# Varying an antibody Fv against a PTS EIIA type-1 domain-containing protein

The target was a PTS EIIA type-1 domain-containing protein: MPAFSLLAPCSGRLVDSSHHPSPLIRAHWLGRTTCIDVSSNQLLAPTAAKVDYVSPAGNFIHLLSSQHGRIMLFLGAYEQSTKIPAIQRHISSGNEVERGAPLLSLNQTLLRQQTNLYNLMAVILQPNIEFDTLTLRNSGAVTALESELVIQKDVS

The starting Fv, numbered sequentially along each chain, was: VH: QVQLQQSGPRLVRPSQTLSLTCAISGDSISTSYYEWSWIRQSPSRGLEWLGRTIFVFIWLNKYAVSVESRITVNPDTSRNQFTLQLNSVTPEDTALYYCARSHFGYGDEEFKAYWGQGTLVTVSS VL: QSALTQPASVSGSPGQSITISCTGTSSEIENLEYVHWYQQHPDKAPKVLLYETSKRPSGVSSRFSGSKSGNTASLTISGLQAEDQADYHCQSLTRYGRLVFGGGTKLTVL

All structures and changes in binding came from prediction, and none was measured.

## 1. H:p.Ile54Asn and L:p.Arg95Ala

In the starting Fv, the first reference, heavy-chain (H:) Ile54 grazed Leu24, Trp29 and Leu30 of the target, whose residues carry no prefix. Light-chain (L:) Arg95 packed against Arg32 and Asp132, with backbone-mediated hydrogen bonds to both, but sat near the like charges of Arg32 and Lys153.

Judged against the reference, the pair conferred greatly diminished predicted binding. The mutant could not be placed reliably on the target, so contacts did not show which replacement mattered.

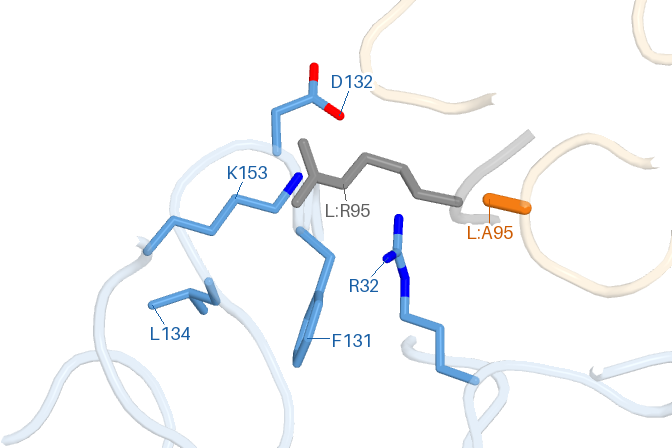
L:p.Arg95Ala beside Arg32, Asp132 and Lys153, with the old side chain gray, the new one orange and target residues blue. The close-ups each come from a single predicted structure, whose polar contacts are dashed; the text counts only contacts that most of the models share.

## 2. L:p.Tyr96Ser

L:Tyr96, in CDR-L3, hydrogen-bonded to the backbone of Phe131. Introducing serine left the predicted affinity essentially unchanged.

The short side chain made no lasting target contact, suggesting that the hydrogen bond had contributed little. The reference stayed in place.

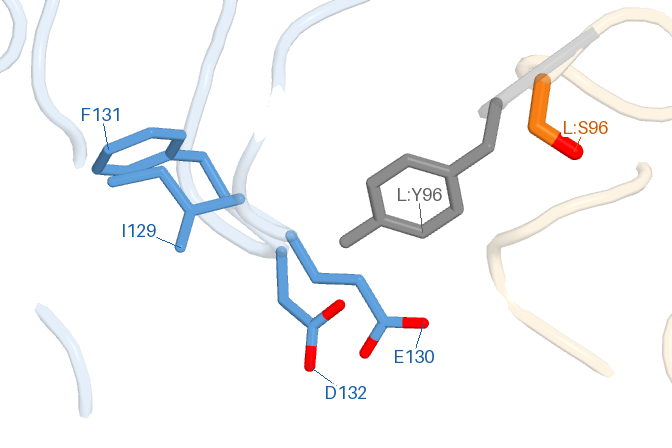
L:p.Tyr96Ser near Glu130, Phe131 and Asp132.

## 3. H:p.Ser32Met and H:p.Val56Lys

H:Ser32, in CDR-H1, hydrogen-bonded to Glu79, while H:Val56, in CDR-H2, rested against Leu24. The binder bearing both replacements was predicted to engage the target far less tightly than the reference.

No dependable complex emerged. Burying lysine's charge on a hydrophobic surface may have been costly, although methionine also removed a hydrogen-bonding hydroxyl.

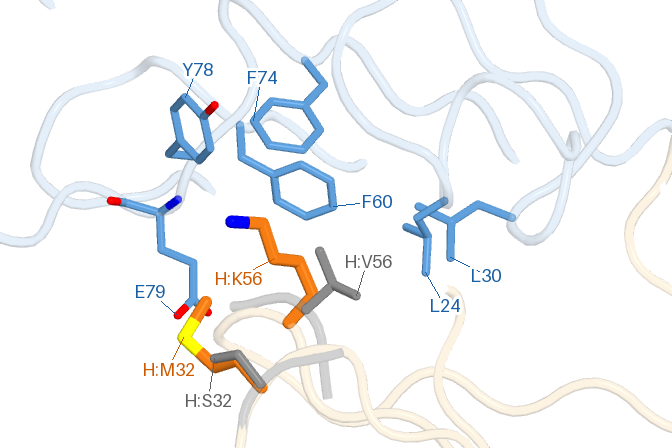
H:p.Ser32Met and H:p.Val56Lys laid onto the reference's pose, near Leu24, Phe60, Phe74 and Glu79.

## 4. H:p.Tyr106Phe and L:p.Tyr96Ser

H:Tyr106, in CDR-H3, lay against Tyr78, and L:Tyr96 bonded to the Phe131 backbone. The bottom line on this pair was that predicted binding was about the same.

H:Phe106 contacted Ser22, Pro23 and Tyr78, while L:Ser96 only brushed Arg32. The hydroxyl of H:Tyr106 therefore seemed dispensable. Neither replacement was kept.

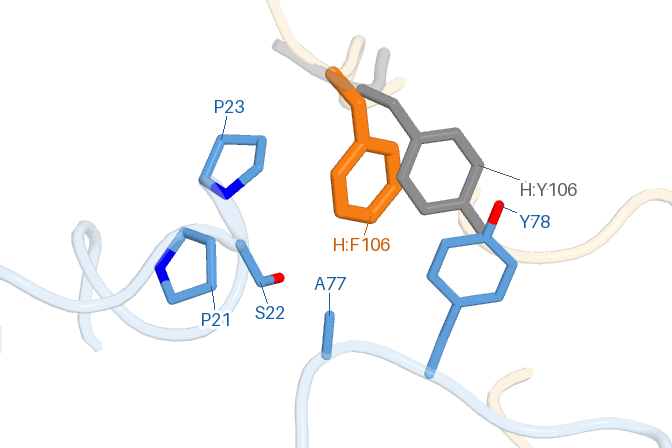
H:p.Tyr106Phe beside Ser22, Pro23 and Tyr78.

## 5. L:p.Leu99Met

L:Leu99, in CDR-L3, was one of several residues packed around Trp29. Basically, methionine pushed computed binding neither up nor down, and the reference stood.

L:Met99 had no persistent target contact, and H:Ser32 lost its bond to Glu79. New packing of H:Arg52 against Trp29 and H:Ile54 against Leu24 may have compensated.

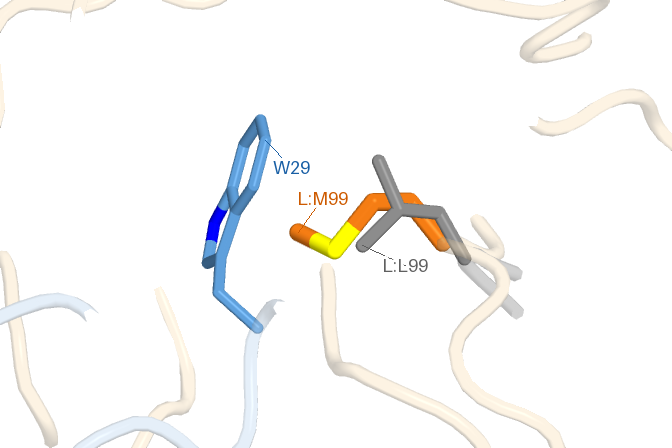
L:p.Leu99Met beside Trp29.

## 6. H:p.Glu35Asp and H:p.Arg52Met

H:Glu35, in CDR-H1, leaned on Trp29, and H:Arg52, in CDR-H2, hydrogen-bonded to that residue's backbone. Judged against the reference, the replacements conferred diminished predicted binding.

Both new residues packed against Trp29, but the backbone bond was gone, since methionine's side chain cannot donate one. That loss, or the shorter acid, may have outweighed any relief from L:Arg95 no longer lying near Arg32's positive charge.

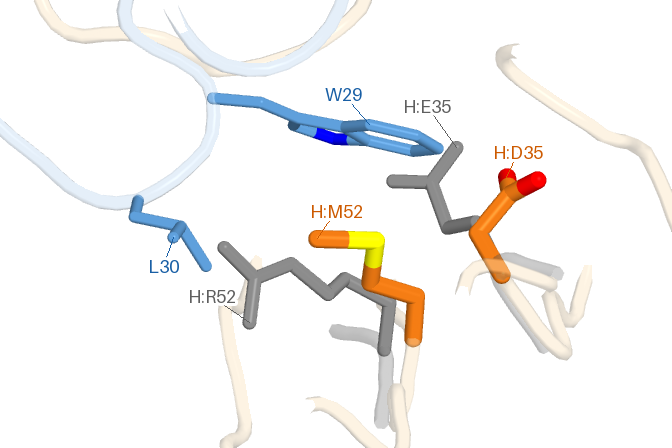
H:p.Glu35Asp and H:p.Arg52Met near Trp29 and Leu30.

## 7. H:p.Val56Trp and H:p.Ile58Phe

Within CDR-H2, H:Val56 touched Leu24, and H:Ile58 nestled against Tyr53, Phe60 and His62. Introducing the two aromatic residues sharply decreased the predicted affinity.

The mutant's position on the target was uncertain. Although this surface was rich in aromatic rings, it plausibly lacked room for one or both larger side chains.

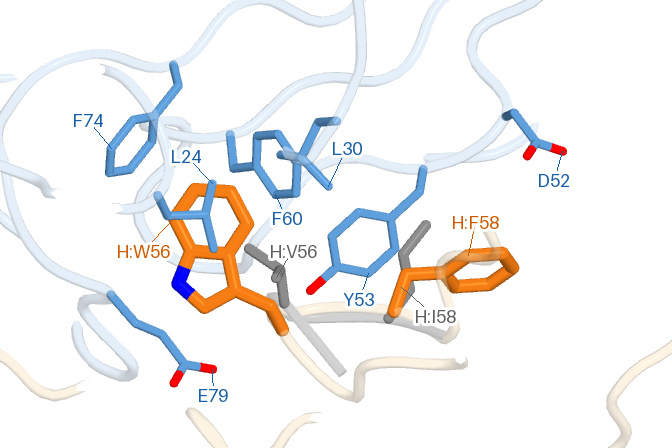
H:p.Val56Trp and H:p.Ile58Phe among Leu24, Tyr53, Phe60 and Phe74.

## 8. H:p.Leu60Glu and L:p.Glu30Arg

H:Leu60, in CDR-H2, contacted Leu30 and Met72, while L:Glu30, in CDR-L1, formed a salt bridge with Arg32. The binder bearing these replacements was expected to engage the target much less tightly than the reference.

No trustworthy binding arrangement was found. One replacement put charge beside hydrophobic residues and the other reversed a complementary charge, so either could have been responsible.

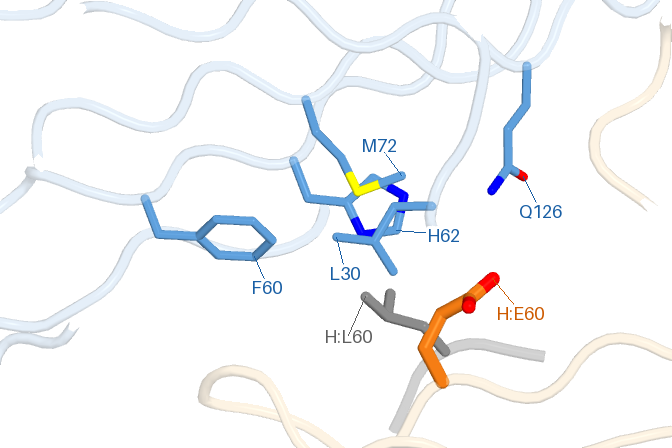
H:p.Leu60Glu near Leu30, His62 and Met72.

## 9. H:p.Phe104Tyr and H:p.Gly105Pro

In CDR-H3, H:Phe104 packed against Leu24 and Trp29, and H:Gly105 skimmed Pro23. The bottom line on this mutant was far poorer predicted binding.

Its contacts could not be assigned with confidence. Proline may have restricted the loop's backbone, or the added hydroxyl may have fitted badly beside Trp29.

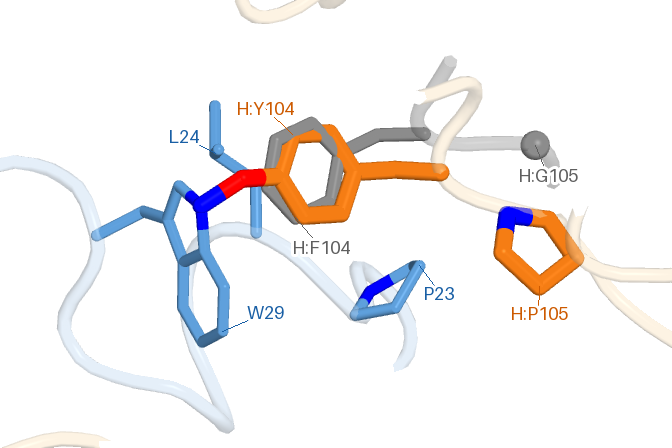
H:p.Phe104Tyr and H:p.Gly105Pro beside Pro23, Leu24 and Trp29.

## 10. H:p.Ser32Asn and H:p.Tyr33Gly

In CDR-H1, H:Ser32 bonded to Glu79 and H:Tyr33 rested on Leu24. Basically, the pair pushed predicted binding upward, and this mutant became the reference.

H:Asn32 packed against Tyr78, while H:Gly33 lightly touched Leu24 and Tyr78. Elsewhere, H:Ile54 settled against Leu24, H:Gly107 made a backbone-to-backbone hydrogen bond with Pro21, and L:Glu30 gained a salt bridge to Lys153, although H:Leu60 lost its packing with Leu30. Removing the bulky ring may have let several loops seat better, but neither replacement was tested alone.

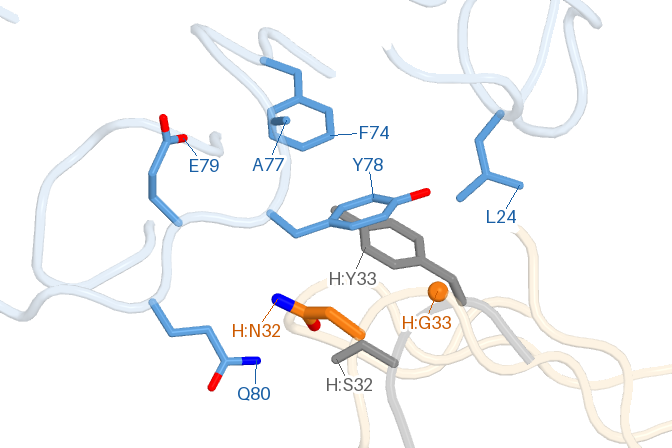
H:p.Ser32Asn and H:p.Tyr33Gly near Leu24, Tyr78 and Glu79.

## 11. H:p.Trp36Asp and H:p.Tyr106Leu

H:Trp36, in CDR-H1, had no stable target contact, whereas H:Tyr106 by now touched Pro21, Ser22, Ala77, Tyr78 and Leu117. Judged against the reference, the replacements conferred improved predicted binding, and both were carried forward.

H:Asp36 likewise stayed off the target. H:Leu106 retained Ser22, Ala77 and Tyr78, and L:Tyr34 lost a hydrogen bond to Arg26. An aliphatic side chain apparently sufficed at H:106, but the contacts neither explained the gain nor assigned it to either replacement.

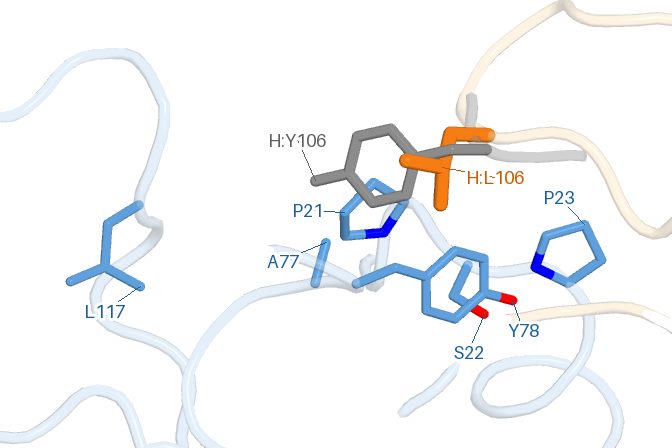
H:p.Tyr106Leu beside Ser22, Ala77 and Tyr78.

## 12. L:p.Gly97Glu

L:Gly97, in CDR-L3, made no sustained contact with the target. Introducing glutamate increased the predicted affinity, making this mutant the reference.

L:Glu97 packed against Leu30, Gly31 and Gln126. As the sole replacement, it accounted for the gain. No salt bridge appeared, so the benefit probably came from reaching surface that glycine had left uncovered.

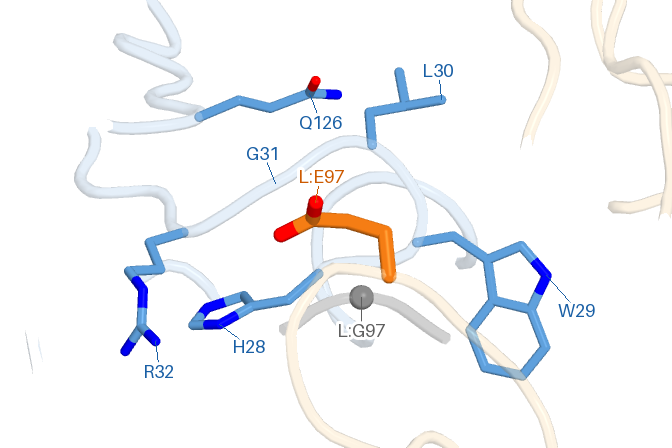
L:p.Gly97Glu beside Leu30, Gly31 and Gln126.

## 13. H:p.Val56Tyr and L:p.Tyr34His

H:Val56 now sat against Phe60 and Phe74, and L:Tyr34, in CDR-L1, against Arg26 and Ala27. The binder bearing both replacements was predicted to engage the target far less tightly than the reference.

H:Tyr56 touched Leu30 and Phe74, while L:His34 kept the old packing and added a hydrogen bond to the Arg26 backbone. However, H:Ile58 lost Phe60, and H:Asn32 lost both its packing with Tyr78 and its bond to that residue's backbone. The larger ring at H:56 may have displaced its neighbours, though histidine's share was unknown.

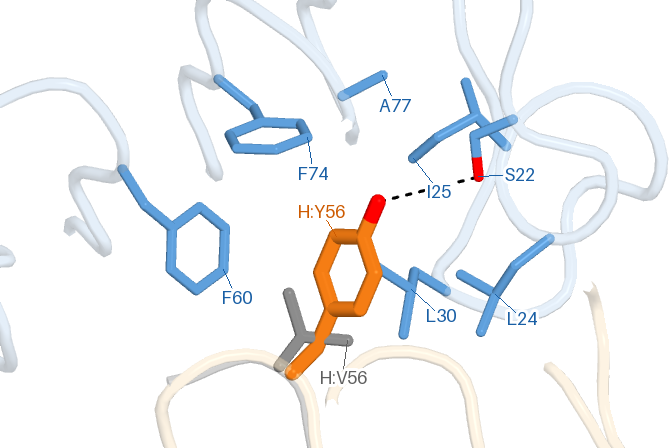
H:p.Val56Tyr among Leu30, Phe60 and Phe74.

## 14. H:p.Phe104Tyr and L:p.Glu97Asp

H:Phe104 lay against Pro23, Leu24 and Trp29, and L:Glu97 against Leu30, Gly31 and Gln126. The bottom line on these replacements was poorer computed binding.

H:Tyr104 kept its packing and hydrogen-bonded to Trp29 and, through its own backbone, to Tyr78. H:Leu60 also gained contact with Met72. Yet H:Glu35 lost its hydrogen bond to Trp29, and L:Asp97 reached only Gly31. The hydroxyl may have competed with H:Glu35, while the shorter acid covered less surface; either could have caused the decline.

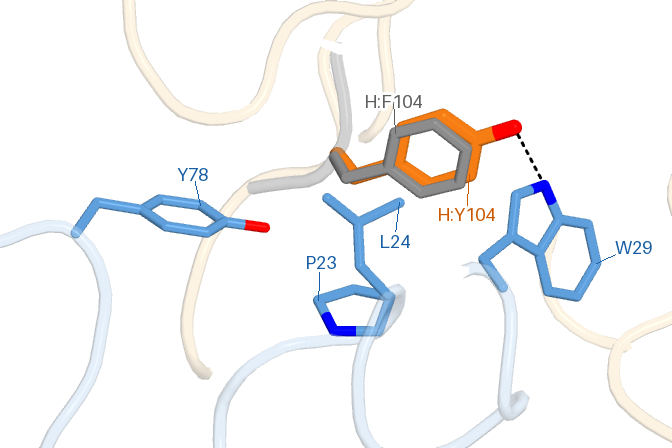
H:p.Phe104Tyr beside Pro23, Leu24, Trp29 and Tyr78.

## 15. H:p.Phe57Tyr

H:Phe57, in CDR-H2, was surrounded by Tyr53, Ser55, Phe60, Phe74, Glu79 and Gln80. Basically, tyrosine pushed predicted binding in neither direction and was not retained.

H:Tyr57 preserved most of the packing and hydrogen-bonded to Asn59 and the Glu79 backbone, while H:Val56 gained Tyr78. Meanwhile, H:Asn32 lost its bond to the Tyr78 backbone and its contact with Gln80. Gains and losses apparently cancelled.

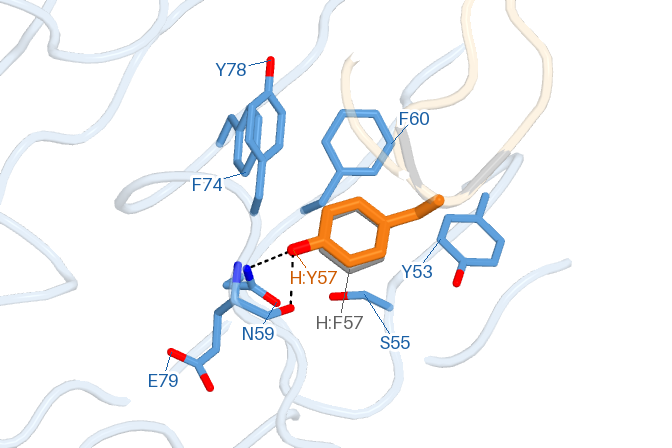
H:p.Phe57Tyr among Tyr53, Asn59, Phe60, Phe74 and Glu79.

## 16. L:p.His36Leu

L:His36, in CDR-L1, made only glancing contact with Trp29. Judged against the reference, leucine conferred no appreciable change in predicted binding and was not kept.

L:Leu36 was similarly peripheral, probably too little engaged for its greater hydrophobicity to matter.

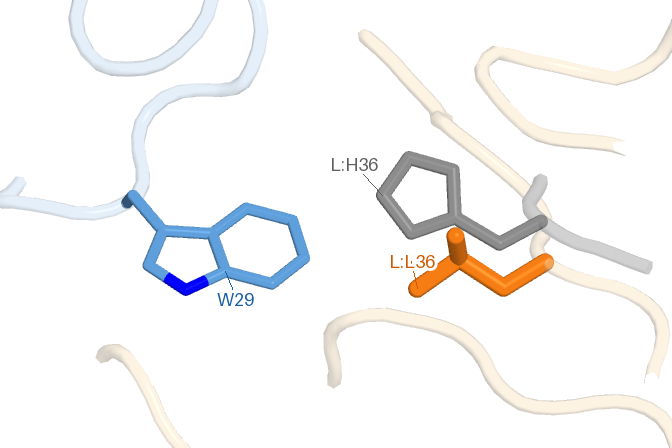
L:p.His36Leu near Trp29.

## The best design and what the predictions favored

The best design was mutant 12, which carried H:p.Ser32Asn, H:p.Tyr33Gly, H:p.Trp36Asp, H:p.Tyr106Leu and L:p.Gly97Glu. It was predicted to bind far better than the starting Fv, with a confidently modelled interface.

Its sequence was: VH: QVQLQQSGPRLVRPSQTLSLTCAISGDSISTNGYEDSWIRQSPSRGLEWLGRTIFVFIWLNKYAVSVESRITVNPDTSRNQFTLQLNSVTPEDTALYYCARSHFGLGDEEFKAYWGQGTLVTVSS VL: QSALTQPASVSGSPGQSITISCTGTSSEIENLEYVHWYQQHPDKAPKVLLYETSKRPSGVSSRFSGSKSGNTASLTISGLQAEDQADYHCQSLTRYERLVFGGGTKLTVL

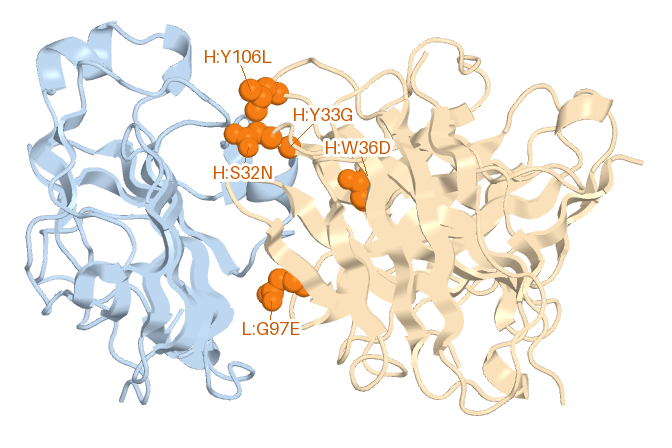
The whole final complex, with the target pale blue, the binder pale orange and side chains differing from the start as orange spheres.

The predictions favored a hydrophobic CDR-H2, with compact H:Val56 and H:Ile58 flanking an aromatic H:57 on the Tyr53, Phe60 and Phe74 patch. Around Trp29, they favored nonpolar packing from H:Ile54, H:Phe104, L:Leu93 and L:Leu99, with hydrogen bonds from H:Glu35 and H:Arg52. Near Tyr78, the preferred design combined H:Asn32, H:Gly33 and H:Leu106. In the light chain, the long side chain of L:Glu97 reached Leu30 and Gln126, while L:Glu52 and L:Arg95 formed salt bridges with Arg26 and Asp132, respectively.

Although the evidence came from paired replacements, the predictions argued against bulk or charge at H:56, added polarity at H:54, H:60 or H:104, proline at H:105, charge reversal at L:30 and a shorter acid at L:97. Extra hydrogen bonds brought no predicted advantage in the mutants that gave up contacts at H:Asn32 or H:Glu35.